User: The target is 2-oxo-4-hydroxy-4-carboxy-5-ureidoimidazoline decarboxylase, and the binder is a 67-residue minibinder. How does the starting design sit?

Target: MTIRLAELNRLDRERFTAALAGIFEASPWVAERAWDARPFPSLEALDSALCAVVADANVDEKLALIRAHPDLAGKAARAGTLGAESGREQSEAGLDRLSPEEAAQFARLNSAYREKFGFPFVICARENRKQRILEGFSKRLANSCAEEIETALGEIGRIAHFRLLDAVSET

Starting design: SNFSKEQQEAIKEMKASIKLFAEFSEFYIEMIINDEDVDKEEFLEQFLEMIENFPKLMKKLLKKILQ

Backbone model:
Amino acid sequence: MTIRLAELNRLDRERFTAALAGIFEASPWVAERAWDARPFPSLEALDSALCAVVADANVDEKLALIRAHPDLAGKAARAGTLGAESGREQSEAGLDRLSPEEAAQFARLNSAYREKFGFPFVICARENRKQRILEGFSKRLANSCAEEIETALGEIGRIAHFRLLDAVSET
Amino acid sequence: SNFSKEQQEAIKEMKASIKLFAEFSEFYIEMIINDEDVDKEEFLEQFLEMIENFPKLMKKLLKKILQ
Repeated sequence: MTIRLAELNRLDRERFTAALAGIFEASPWVAERAWDARPFPSLEALDSALCAVVADANVDEKLALIRAHPDLAGKAARAGTLGAESGREQSEAGLDRLSPEEAAQFARLNSAYREKFGFPFVICARENRKQRILEGFSKRLANSCAEEIETALGEIGRIAHFRLLDAVSET
Repeated sequence: SNFSKEQQEAIKEMKASIKLFAEFSEFYIEMIINDEDVDKEEFLEQFLEMIENFPKLMKKLLKKILQ
């Protein structure tokens, strides 16, 4: 279901925030703050404004946004209890239909990653779930927690970009 | 023993990094063995880069713990 950009630009803060609720996991403050930059002349401008709110957020807000994301191929995906956007994304990647051995492998990976960094492993699954895990892999292992926060936010920005394209039309 | 807070954090990070290295290595190996959709050349390059960088991380953390 889509909303026109022109209509979105005319909404008050509460309705604007509600319309974009699915873009950033459990983080309504992103859209809420971006509302001040209205009107948005293009979808690109809206995307940039949302990303700027995230980039300007303090570390606790950044961590809260990251921590709101479900585990890759986790319990909620296998049980079908993810939110609509995350459920579609992981289902399209096949992460809700894993063998017990595959599920155990992802559980160990998720656990080890959380142990090192203190937040879930976030990757945009829409493009290429396995090759995206490969990209920058050695670099992510060597990252400080601060560096890895920015890497995770980059993936969240990619997720949000695709969700925004699904949710908002310029026409 | 009485490790400083910084030393305690480095110990925790070192343990977690060893565990994560093992899990990513196993993940790579399983993907090569069982996954036809993976670019094996890109896998090898990424895996070799990880193997090259991991000792550097361990050395850095060990120095923090022992100093």

Model: The structures and binding outcomes here are all computed, not measured. The binder's first helix lays L20, F21, F24, F27 and Y28 across a helical target surface that includes L109, Y113, L134, F137 and L141. Alongside, binder E13, K19, E23 and E26 form salt bridges with target K116, E115 and R108. The binder's second helix adds F43, M50 and F54.

User: What does Y28→E do?

Model: It ranks about level with the start, which remains the incumbent. Glutamate still rests against target L134, so that contact apparently needs no ring.

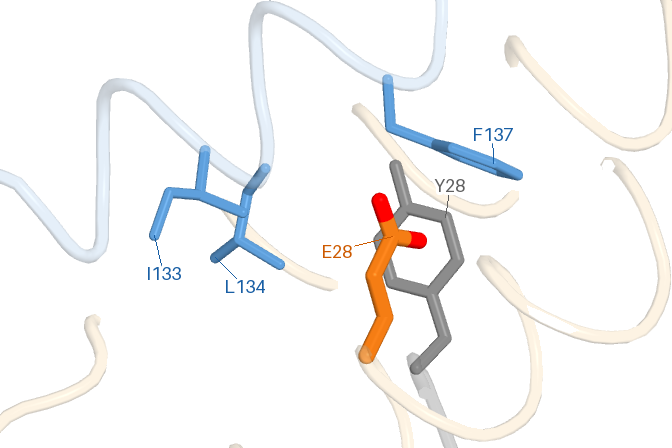
Y28→E near target L134 and F137, with the old side chain gray, the new one orange and target residues blue. Here and below, any dashes link polar atoms that lie close in one sampled model; the description keeps to bonds found in a majority of the models.

User: And F24→Y?

Model: The ranking barely moves. The ring keeps target F137, trades L109 for L134 and hydrogen-bonds to the L134 backbone, while binder E13 loses its salt bridge to target K116. Gains and losses may cancel.

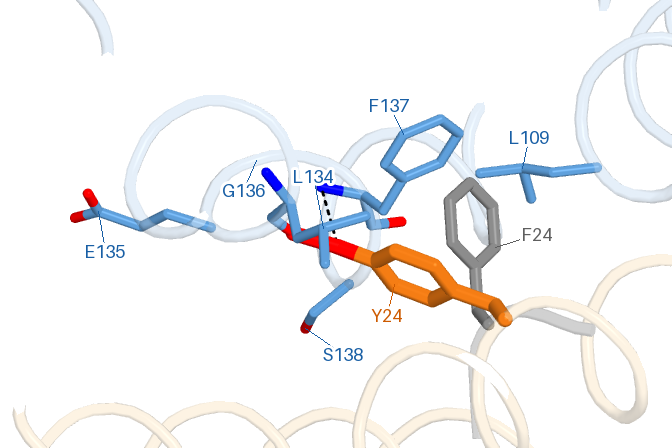
F24→Y among target L109, L134, F137 and S138.

User: How about S17→V + E26→R?

Model: This design roughly ties with the incumbent. Valine replaces a hydrogen bond to target K116 with packing, and arginine turns a salt bridge with target R108 into a meeting of like charges. New contacts from binder F24, F27 and Y28 may compensate, but the two changes cannot be judged separately.

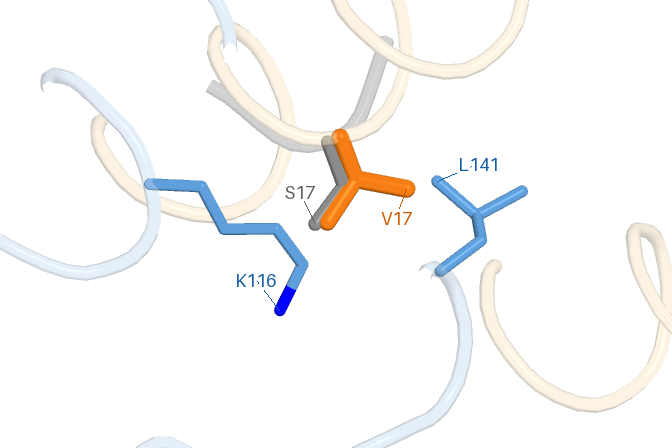
S17→V beside target K116 and L141.

User: What happens with E23→D?

Model: It ranks lower. Glutamate lies against target R108 and L109 and pairs with the arginine's charge. Aspartate keeps the charge but is one carbon shorter, which may place it poorly. Its position is too uncertain to confirm that.

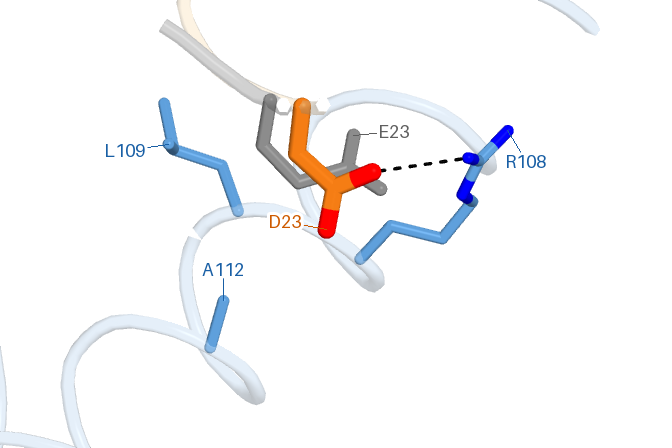
E23→D near target R108, L109 and A112.

User: And F21→L?

Model: Its rank is essentially unchanged. Leucine covers target L141 as phenylalanine does, suggesting that a smaller hydrophobic side chain serves here.

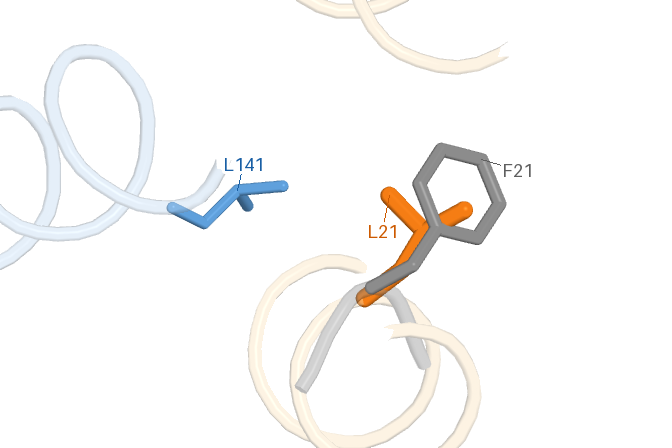
F21→L beside target L141.

User: What about L20→E?

Model: That design ranks far lower. Leucine nestles among target A112, Y113 and L141, whereas the variant cannot be placed reliably. The likely cost is stripping water from a charged group to fit it into a largely nonpolar site.

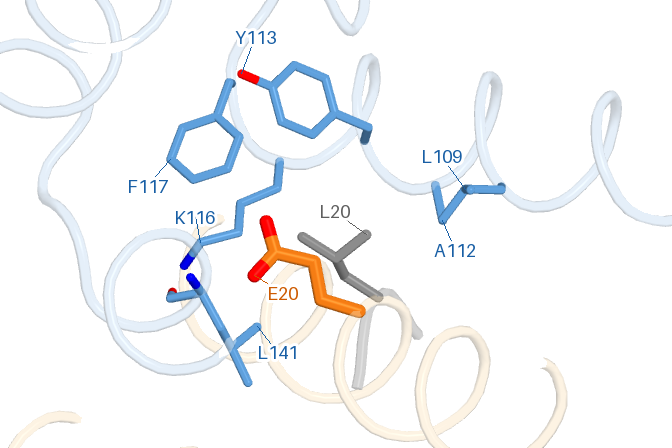
L20→E, overlaid on the earlier design's pose, among target A112, Y113 and L141.

User: How does F21→W fare?

Model: It ranks alongside the incumbent. Tryptophan also meets target L141, but binder M50 loses its contact there and binder E13 loses its salt bridge. The extra bulk brings no evident benefit.

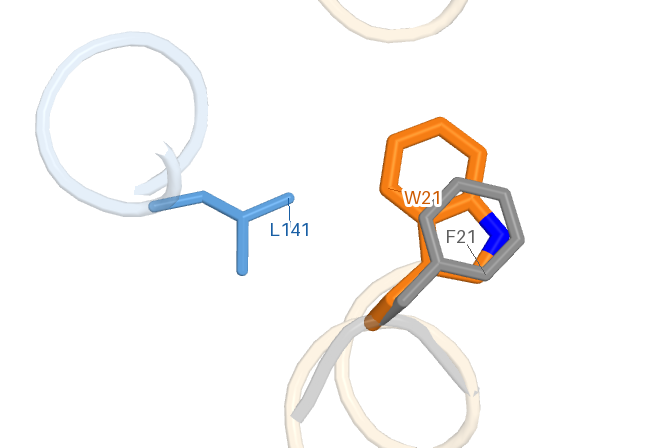
F21→W next to target L141.

User: And S17→D?

Model: This one ranks lower. Serine's hydrogen bond to target K116 becomes a salt bridge with packing, but binder E13 loses its own bridge to that lysine. Binder A16 and M50 also let go of target E115 and L141, respectively. The new charge pair seems to displace more than it adds.

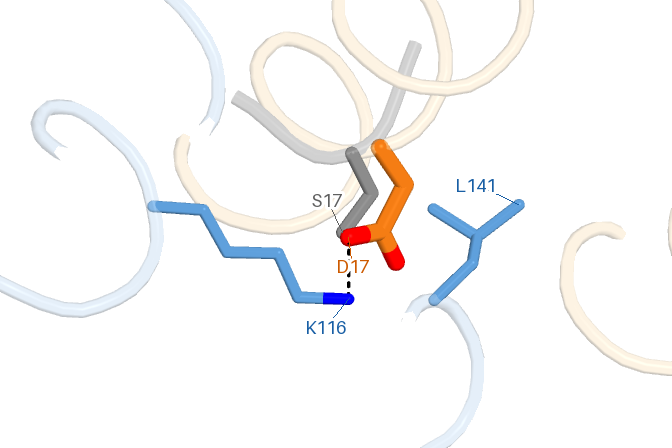
S17→D near target K116 and L141.

User: What does F24→H do?

Model: It ranks far higher and becomes the incumbent. Histidine gives up target L109, keeps F137, and settles against L134 and S138, hydrogen-bonding to both backbones. Tyrosine also bonds to target L134 without a gain, so the smaller ring's fit near target S138 may be what matters.

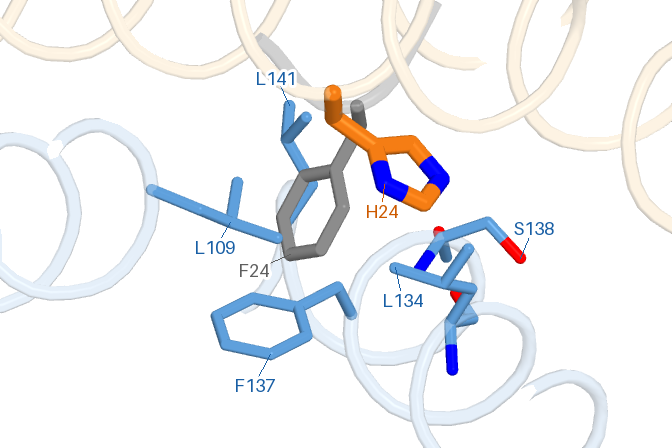
F24→H among target L109, L134, F137 and S138.

User: On that incumbent, what about E13→Y?

Model: The design ranks far lower, so E13 stays. The glutamate only grazes target K116, while tyrosine lies against target A52, outside the usual site. That suggests a shifted binding arrangement, which the loss of so slight a contact does not explain.

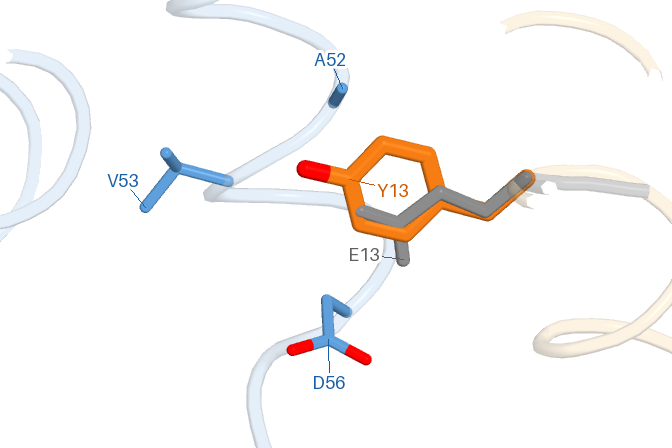
E13→Y near target A52, V53 and D56, with the old binder overlaid on the new pose.

User: And H24→I + Q46→K?

Model: Together they rank higher, and both carry forward. Isoleucine gives up the backbone hydrogen bonds and target L134, but reaches L109 and L141 while keeping F137 and S138, a plausible match for this mostly nonpolar patch. On the binder's second helix, glutamine touches target E135 and K139, whereas lysine touches only E135, whose charge it complements. Binder Y28 also gains a hydrogen bond to target S138. Neither change can take the credit alone.

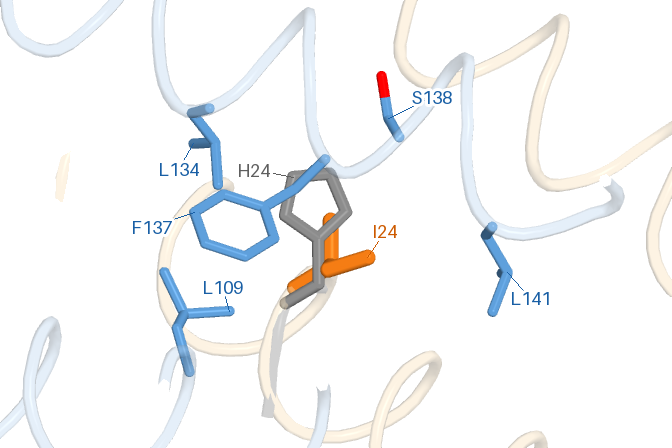
H24→I among target L109, F137, S138 and L141.

User: How does F43→L compare?

Model: It ranks higher and takes over as incumbent. Leucine, on the second helix, keeps target Q131 but releases L134, which binder M31 now reaches. Binder Y28 also gains contact with target E135. The smaller side chain may let its neighbors settle better, even though binder E13 and E36 lose salt bridges.

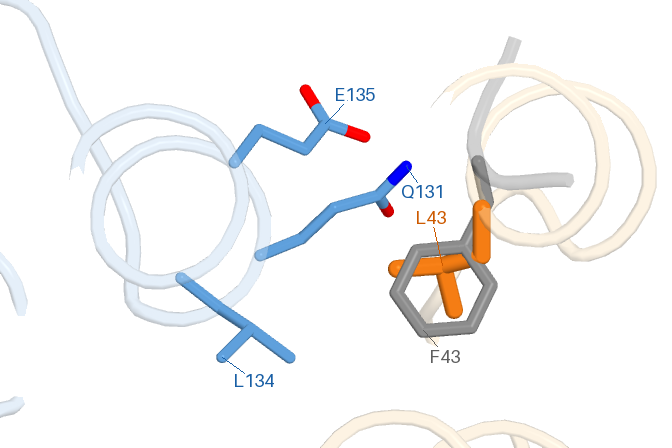
F43→L beside target Q131, L134 and E135.

User: What about F54→H?

Model: A lower rank results. Phenylalanine sits against target L141, which histidine scarcely reaches, and binder Y28 loses target E135. A smaller, more polar ring probably covers that leucine less well.

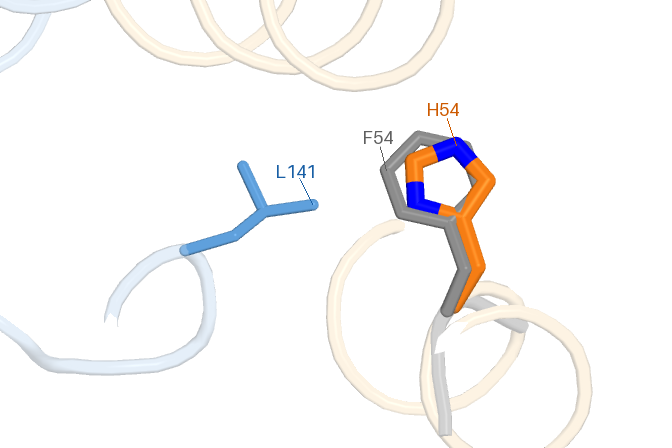
F54→H next to target L141.

User: And E23→N + M50→Y?

Model: The pair ranks far lower. Asparagine still touches target R108 but forms no salt bridge, and tyrosine meets target S138 and L141 as methionine does. Binder Y28, M31 and V38 lose contacts with target E135, L134 and Q131, respectively. The rigid ring may disturb that packing, but either change could be responsible.

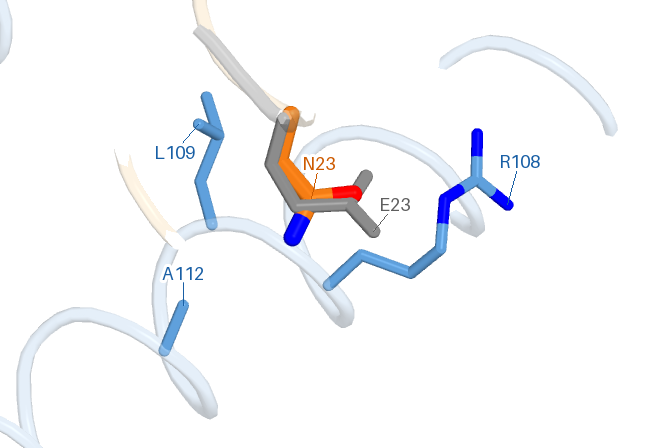
E23→N near target R108, L109 and A112.

User: What happens with I24→N?

Model: It ranks far lower. Isoleucine fills the space between target L109, F137, S138 and L141, while the asparagine variant has no dependable placement. Histidine does well here, so polarity alone is an unlikely cause. Asparagine may bring polar groups without enough packing surface.

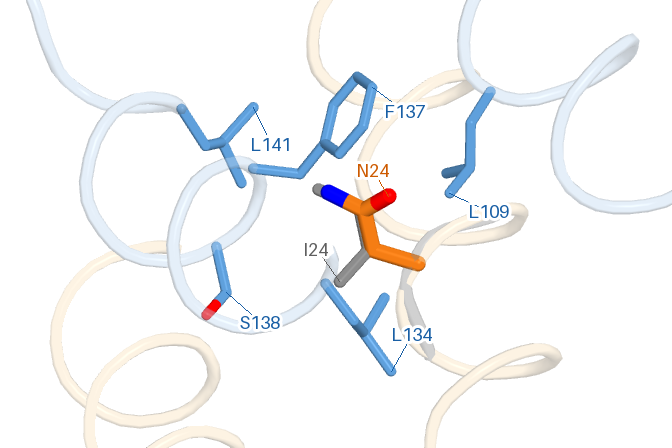
I24→N, overlaid on the earlier design's pose, among target L109, F137, S138 and L141.

User: And E23→A?

Model: The rank holds about steady, and the incumbent stays. Alanine loses the salt bridge but touches target R108 and L109, and binder E26 now pairs with that arginine. The bridge from position 23 thus looks replaceable, and aspartate's lower rank may reflect an awkwardly placed charge.

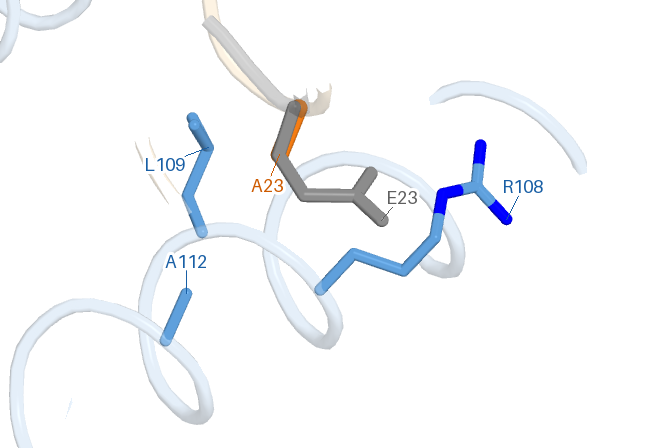
E23→A beside target R108, L109 and A112.

User: Which design is best overall, and what does this target want from a binder?

Model: The best carries F24→I + F43→L + Q46→K. It ranks far higher than the start, and its interface is predicted with confidence.

Final design: SNFSKEQQEAIKEMKASIKLFAEISEFYIEMIINDEDVDKEELLEKFLEMIENFPKLMKKLLKKILQ

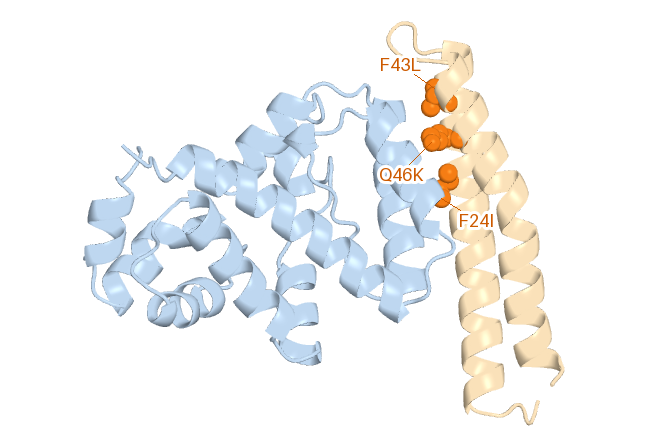
The final complex, with the target pale blue, the binder pale orange and side chains that differ from the start as orange spheres.

The predictions favor a hydrophobic core along the binder's first helix: L20 against target A112, Y113 and L141, and position 24 against target F137 and S138. Position 24 does best with a hydrogen-bonding histidine or, together with binder K46, an isoleucine. On the second helix, they favor leucine over phenylalanine at 43, beside target Q131, and phenylalanine over histidine at 54, against target L141.

Other binder positions are more forgiving: 21 accepts leucine, phenylalanine or tryptophan, 28 tyrosine or glutamate, and 23 glutamate or alanine. Individual salt bridges are a poor guide to predicted binding. The changes to avoid are glutamate at 20, asparagine at 24, aspartate at 17 or 23, tyrosine at 13, and asparagine at 23 combined with tyrosine at 50.